Biochemist: The target is an inhibitor I9 domain-containing protein from Pleurotus: MHVGHFIILFKPHVSLPEVKEYAKQILHQGGEITHEFDFIKGFAAALTDQSLQTLQSLRDNDIVDSIEPDQRVTTQG

The starting antibody Fv, numbered sequentially along each chain, is: VH: EVQLVESGGGLVQPGGSLRLSCAASGFTFSNSYIHWVRQAPGKGLEWVARIPIGSGLKRYADSVKGRFTISADTSKNTAYLQMNSLRAEDTAVYYCSRSPYIHPEGLDVWGQGTLVTVSS VL: DIQMTQSPSSLSASVGDRVTITCRASQDIIEFLAWYQQKPGKAPKLLIYSADNLQSGVPSRFSGSRSGTDFTLTISSLQPEDFATYYCQQYYLAKLTFGQGTKVEIK

Modelled complex:
């Protein structure tokens, strides 16, 4: 059950392999990765309650920089 | 027994509309993605659309976006593909398939398919 | 979008042969790759998920492996019922994509 679509940005000290491992965790928790950004460490994702909580914990631990709702979510595909 | 059954295929003229149904049984419908995958005669598989049953965002292939709408009725354990503005290149066998929400395992259940022919 | 490139497009082999089919992803998809078998006139059937996990009910002669963005399906001893077309498919991104398929013919 998805709770929304979000843009997630990571702190600069987080490596690209670590970002990929977090994307993998999101997928295992029932989320979706809709887009990976080329020039900024982050991705767009549809999140469940569980995967949102995971990312919020990572923000509290200085891994995730921001978790913002994606206001353009009407014509995704 | 876990099962998906497609229906609603047929012959339609270009510019026409058709609605496909995918009836599900033997599993918890509300914890699944339902996908439509099509295969033109003699060609490979092309993913068309998916819907996470319950709440969540629908996804479409670029080739069908704006013309096709995926939907579901959880009270009937049925997903639908509304196809509008049909073109000859939409001619294909349309399969519905399932993937689980958690611990994604690919498309683990498939229906037998329903043929859509778009012919002028 | 992620492109999946399969090779070869077709092959012929004898019963008992070891057969390998490869699939290359255009970007890193981690392990989120599945393999499907499709026989003429039938729906596809899931063989392998997460690159190397055998689906329940699939014979153990089928196996999968991953090296970076290169994925391999192996049939250790080809059987007559393995005549089919095989597809890889990524499910890392929400827009799913299939490879173009590999037709396996039994001599």
């Amino acid at each position: 059950m998805h709770v929304g679509h979000f843009i997630i940005l990571f702190k600069p000290h987080v490596s690209l392999p670590e970002v990929k491992e977090y994307a993998k965790q999101i997928l295992h928790q029932g989320g979706e990765i809709t887009h990976e950004f080329d020039f900024i460490k982050g991705f767009a994702a549809a999140l469940t309650d569980q995967s949102l909580q995971t990312l919020q914990s990572l923000r509290d631990n200085d891994i995730v920089d921001s978790i913002e709702p994606d206001q353009r979510v009407t014509t995704q595909g | 027994e876990v099962q998906l059954v497609e229906s609603g295929g047929g012959l339609v003229q270009p510019g026409g509309s058709l609605r496909l149904s995918c009836a599900a049984s033997g599993f918890t419908f509300s914890n699944s993605y339902i996908h439509w995958v099509r295969q033109a005669p003699g060609k490979g598989l092309e993913w068309v659309a998916r819907i996470p049953i319950g709440s969540g965002l629908k996804r479409y292939a670029d080739s069908v976006k704006g013309r096709f709408t995926i939907s579901a009725d959880t009270s009937k354990n049925t997903a639908y593909l509304q196809m509008n503005s049909l073109r000859a290149e939409d001619t294909a066998v349309y399969y519905c398939s399932r993937s689980p929400y958690i611990h994604p395992e690919g498309l683990d259940v498939w229906g037998q398919g329903t043929l859509v022919t778009v012919s002028s | 979008d992620i492109q999946m490139t399969q090779s070869p497009s077709s092959l012929s082999a004898s019963v008992g042969d070891r057969v390998t089919i490869t699939c290359r992803a255009s970007q890193d998809i981690i392990e989120f790759l599945a393999w499907y078998q499709q026989k003429p006139g039938k729906a596809p059937k899931l063989l392998i998920y997460s690159a190397d996990n055998l689906q329940s009910g699939v014979p153990s002669r089928f196996s999968g492996s991953r090296s970076g963005t290169d994925f391999t399906l192996t049939i250790s001893s080809l059987q007559p019922e393995d005549f089919a077309t095989y597809y890889c498919q990524q499910y890392y991104l929400a827009k799913l994509t299939f490879g173009q398929g590999t037709k396996v013919e039994i001599k």

Structural biologist: All structures and outcomes here are predictions, with binding judged from modelled interfaces rather than measured.

Biochemist: The first step is VH G54Q/K58T/H103E. Gly54 grazes target Met1, Lys58 has no lasting contact, and His103 brushes target His28. What happens?

Structural biologist: Predicted binding is essentially unchanged. Glu103 hydrogen-bonds to target His28, but VH Ser55 loses a backbone hydrogen bond to target His2, so gains and losses may cancel.

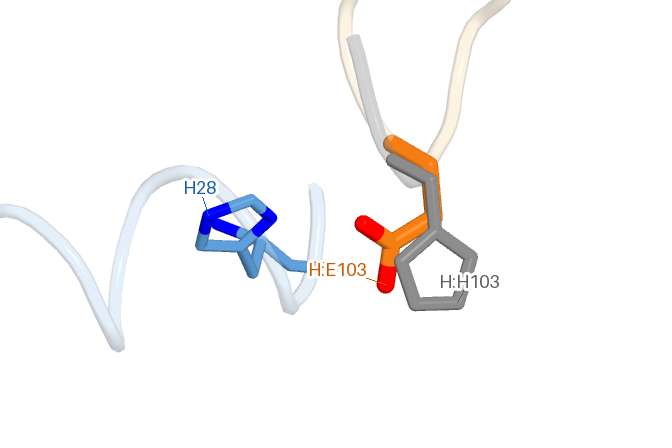
VH H103E beside target His28, with the old side chain gray, the new one orange and the target blue. Only one of the repeated predictions is pictured each time, with dashes for its possible hydrogen bonds; the text follows the consensus of the predictions, so the two can differ.

Biochemist: And VH H103R alone, at that same light contact?

Structural biologist: It comes out level in silico. Arginine also only skims target His28, and the starting design remains the baseline.

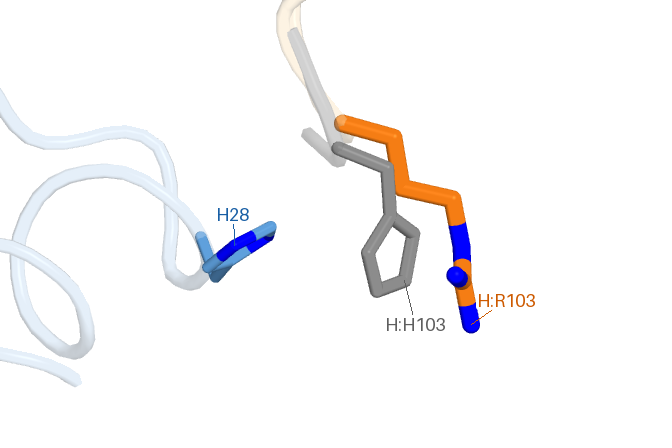
VH H103R beside target His28.

Biochemist: VL Phe32 lies against target Lys24, Leu27 and His28. How does F32V fare?

Structural biologist: It underperforms in silico. Valine keeps only Leu27, probably being too short to span this face of the helix.

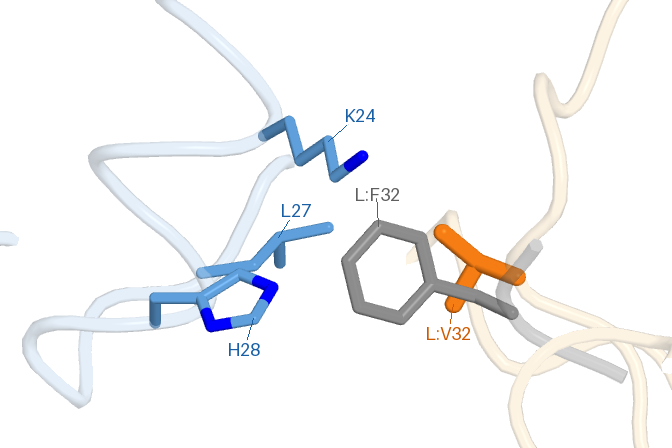
VL F32V with target Lys24, Leu27 and His28.

Biochemist: Next is VH P52A/G54Q/K58T, where Pro52 rests on target His2 and the other positions contribute little contact.

Structural biologist: This is expected to enhance affinity and becomes the baseline. Ala52 hardly reaches His2, while VH Ser55 and Leu57 now pack against it. Removing proline may let CDR-H2 settle differently, though no step isolates that mutation.

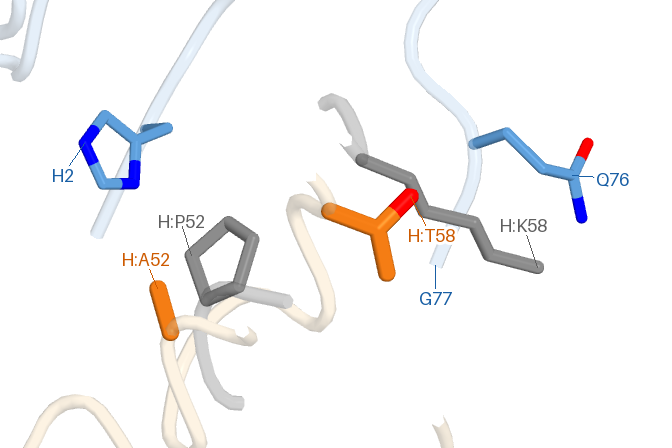
VH P52A and K58T with target His2, Gln76 and Gly77.

Biochemist: What about VH L57F, replacing the leucine against target His2?

Structural biologist: It is computed to be strongly unfavorable. The ring reaches target His2, Gly4, His5 and Thr75, but hydrogen bonds disappear from VH Tyr33 to target Glu32 and from VH His103 to target His28. The extra bulk may shift the binder.

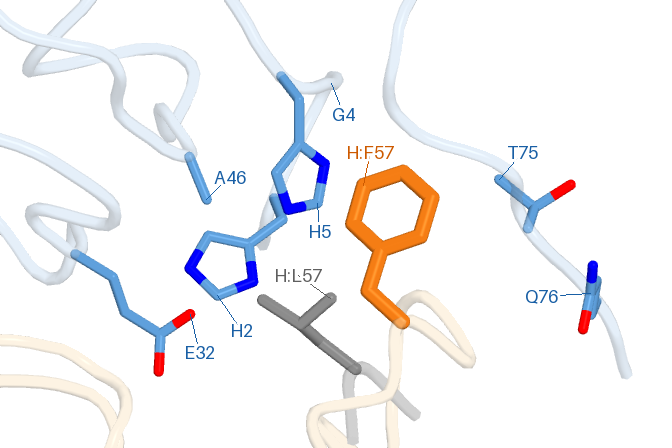
VH L57F with nearby target residues including His2, Gly4, His5 and Thr75.

Biochemist: VH Tyr33 packs against target Glu32 and hydrogen-bonds to it. What does Y33R do?

Structural biologist: It outperforms the baseline in silico and is carried forward. Arginine forms a salt bridge with Glu32 and a hydrogen bond to the backbone of target Gly30. Its long, positive side chain seems to suit both the carboxylate and the neighboring loop.

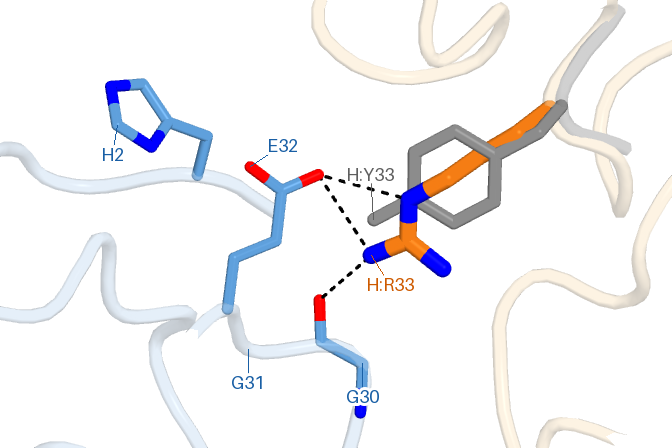
VH Y33R with target His2, Gly30, Gly31 and Glu32.

Biochemist: Now VH H103R again. In this baseline, His103 packs on target His28 and hydrogen-bonds to it, including backbone to backbone.

Structural biologist: This time a large drop in affinity is predicted. Arg103 holds no stable contact, and VH Ile102 and Pro104 let go of target Gln29 and Leu27. The same mutation probably costs more now because histidine has become an anchor.

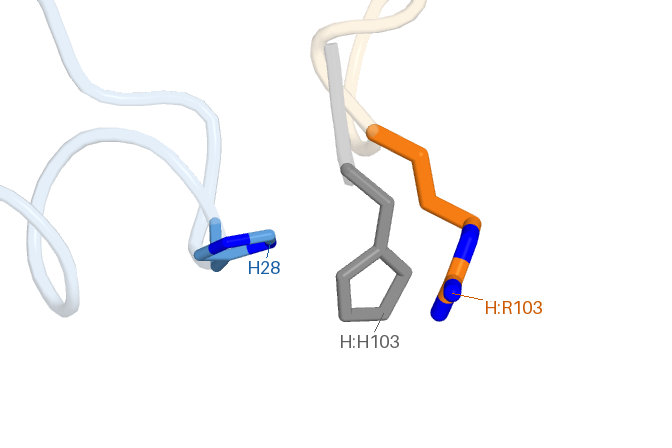
VH H103R near target His28.

Biochemist: Take VH R33S/R59V with VL Y92H. Both arginines pair with target Glu32, while Tyr92 touches target Ala23 and Leu27 and hydrogen-bonds to Glu36.

Structural biologist: The combination underperforms badly in silico, and no reliable binding arrangement emerges. Weakening the hold on both acidic residues may be too much, but the mutations cannot be judged separately.

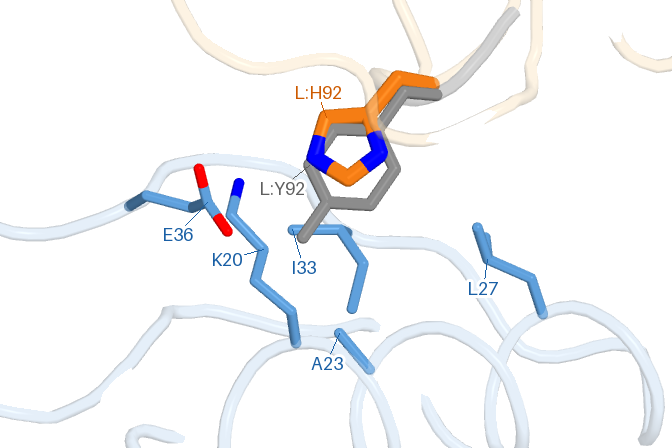
VL Y92H laid onto the baseline pose, with target residues including Ala23, Leu27 and Glu36.

Biochemist: VH R33A/R50K/R59L changes the arginines that form salt bridges with target Glu32. The result?

Structural biologist: It is computed to be unfavorable. Lys50 keeps its salt bridge, but Ala33 loses contact and Leu59 scarcely meets Glu32. VH His103 also loses its hydrogen bonds to target His28. Lysine apparently cannot make up for these losses.

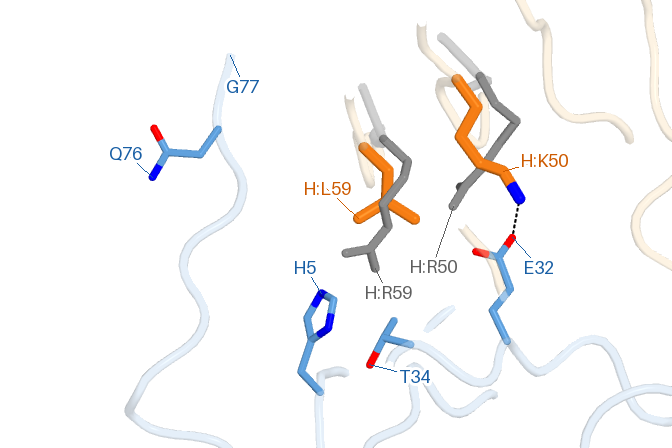
VH R59L and R50K with target Glu32 and neighbors including His5 and Thr34.

Biochemist: What of VL F32I, with Phe32 currently on target Lys24 and Leu27?

Structural biologist: Affinity is expected to fall sharply. Isoleucine retains only Lys24, and CDR-H3 contacts with target His28 and Gln29 are disturbed. Hydrophobicity alone seems insufficient without the flat ring.

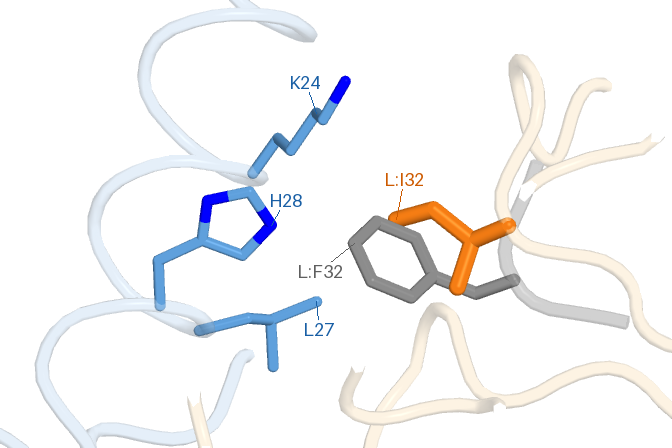
VL F32I with target Lys24, Leu27 and His28.

Biochemist: Then comes VH R59S/P100Q/E105N. Arg59 pairs with target Glu32 and touches Gly77; Pro100 and Glu105 make no persistent contact.

Structural biologist: The set is computed to be favorable, giving a new baseline. Ser59 gives up the salt bridge, and Gln100 and Asn105 stay off the target. Meanwhile, VH Leu57 gains packing on target Glu32, VL Phe32 on His28, and VL Ala94 on Thr34. The benefit may be indirect, and no single mutation can take the credit.

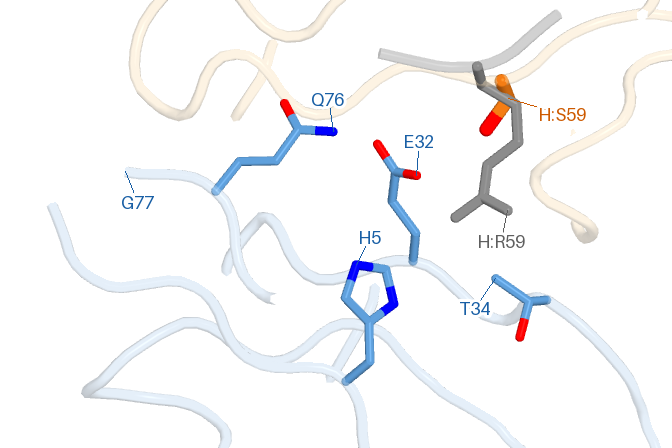
VH R59S with target residues including Glu32, Thr34 and Gly77.

Biochemist: VH Leu57 now sits against target Glu32 and Ala46. How about L57K?

Structural biologist: In silico, it underperforms by a wide margin. Rather than pairing with Glu32, lysine touches target His2 and hydrogen-bonds to Thr75. Together with the phenylalanine result, this suggests that leucine's particular size and shape matter.

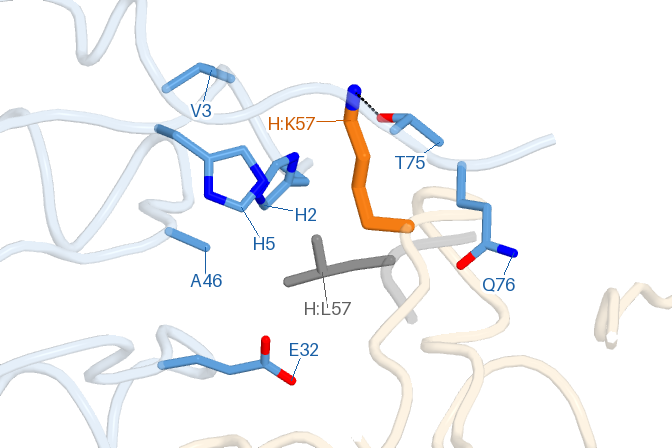
VH L57K with target residues including His2, Glu32, Ala46 and Thr75.

Biochemist: Consider VH R50Y with VL I30P/Y92H. Arg50 pairs with target Glu32, Ile30 lies on target Lys20 and Lys24, and Tyr92 spans target Ala23, Leu27 and Glu36.

Structural biologist: That is expected to reduce affinity greatly, and the complex cannot be modelled with confidence. Losing a charge pair while altering the helix contacts could explain it. Y92H appears in an earlier poor result too, but never alone.

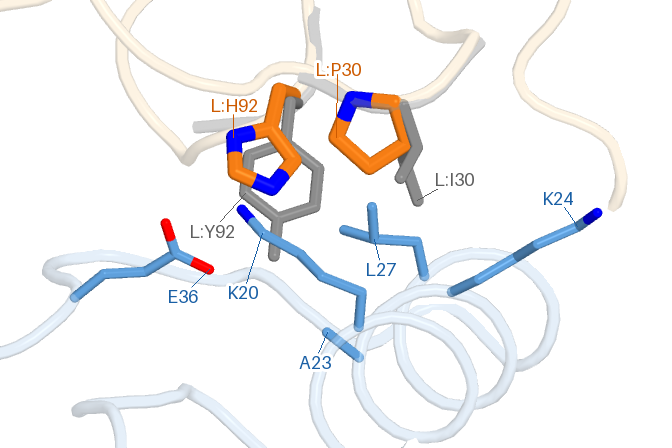
VL Y92H and I30P laid onto the baseline pose, with target Lys20, Ala23, Lys24, Leu27 and Glu36.

Biochemist: And VH G56L, at a glycine with no regular target contact?

Structural biologist: The prediction is neutral, so the baseline stays. Leucine does not engage the target either, which presumably leaves its added surface unused.

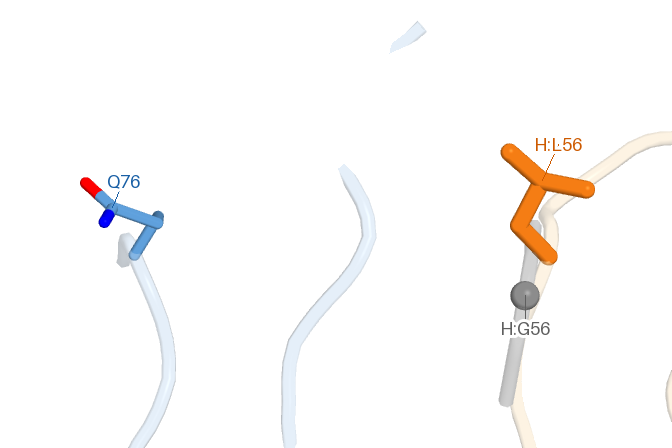
VH G56L near target Gln76.

Biochemist: Next, VH A52T/L57P with VL F32W. Ala52 grazes target Glu32, Leu57 contacts target Glu32 and Ala46, and Phe32 covers target Lys24, Leu27 and His28.

Structural biologist: Together they are computed to be highly unfavorable. Thr52 hydrogen-bonds to Glu32 and Trp32 keeps the helix contacts, but Pro57 trades leucine's partners for target His2. VH Pro104 also leaves target Leu27. Proline is a plausible cause, though the larger ring could contribute.

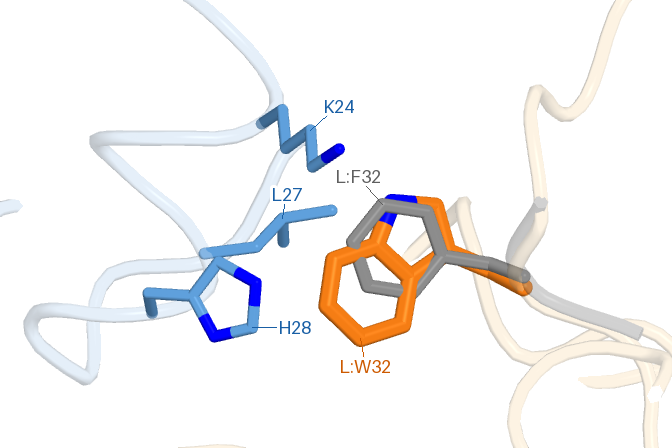
VL F32W with target Lys24, Leu27 and His28.

Biochemist: What about VH R33S/S55M with VL E31W? Arg33 holds target Gly30 and Glu32, Ser55 brushes target Val3, and Glu31 forms a salt bridge with target Lys24.

Structural biologist: Predicted binding is much weaker, with no trustworthy placement on the target. Removing charge pairs from both chains is a likely reason, although the added bulk may also interfere.

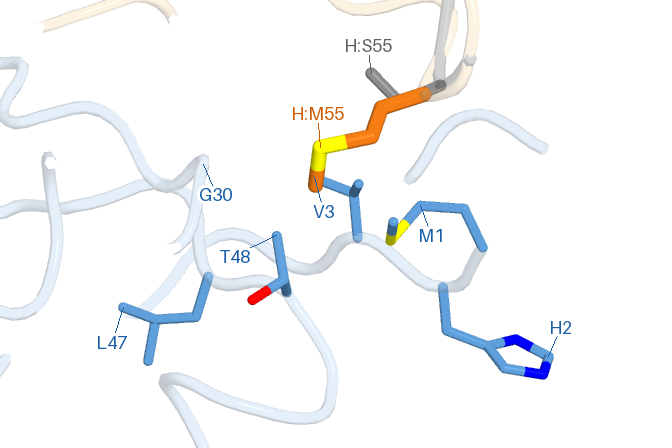
VH S55M laid onto the baseline pose, with target residues including Met1, His2 and Val3.

Biochemist: And VL F32Q, replacing the ring on target Lys24, Leu27 and His28?

Structural biologist: It underperforms severely in silico. Glutamine keeps only Leu27, and VH Pro104 loses its own contact with that residue. A flexible polar chain probably cannot supply phenylalanine's broad packing surface.

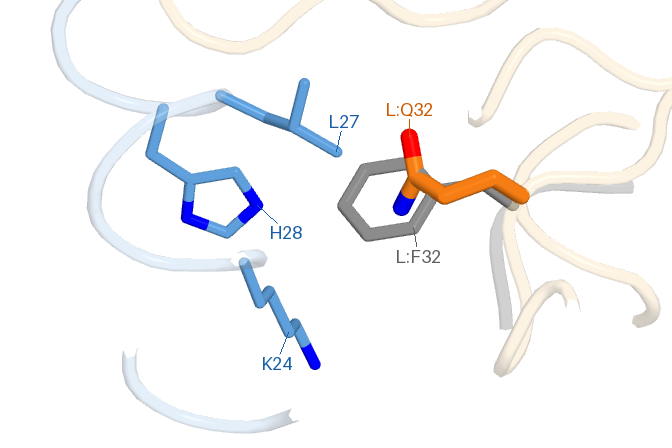
VL F32Q with target Lys24, Leu27 and His28.

Biochemist: Which design comes out best?

Structural biologist: The one with VH Y33R/P52A/G54Q/K58T/R59S/P100Q/E105N and an unchanged VL. It far outperforms the start in silico, with a confidently modelled interface: VH: EVQLVESGGGLVQPGGSLRLSCAASGFTFSNSRIHWVRQAPGKGLEWVARIAIQSGLTSYADSVKGRFTISADTSKNTAYLQMNSLRAEDTAVYYCSRSQYIHPNGLDVWGQGTLVTVSS VL: DIQMTQSPSSLSASVGDRVTITCRASQDIIEFLAWYQQKPGKAPKLLIYSADNLQSGVPSRFSGSRSGTDFTLTISSLQPEDFATYYCQQYYLAKLTFGQGTKVEIK

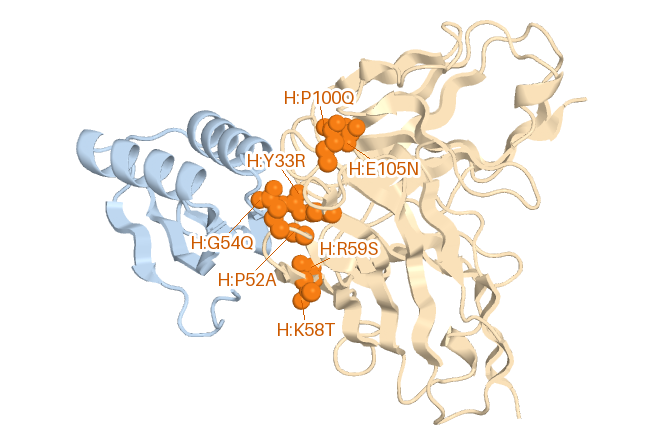
The final complex, with the target pale blue, the binder pale orange and side chains that differ from the start as orange spheres.

Biochemist: So what does this target want from a binder?

Structural biologist: The predictions favor positive side chains at VH 33 and 50 around target Glu32, with Arg33 also reaching the Gly30 backbone. A further arginine at VH 59 appears dispensable. They favor leucine at VH 57, histidine at VH 103 to hydrogen-bond with target His28, and phenylalanine at VL 32 across target Lys24, Leu27 and His28.

The best model also keeps VL Glu31 paired with target Lys24 and VL Tyr92 bonded to target Glu36, although neither is changed alone. The predictions argue against smaller or polar replacements for VL Phe32, bulk or charge at VH 57, and stripping several charge pairs at once. New contacts seem to be a poor trade when they displace these anchors.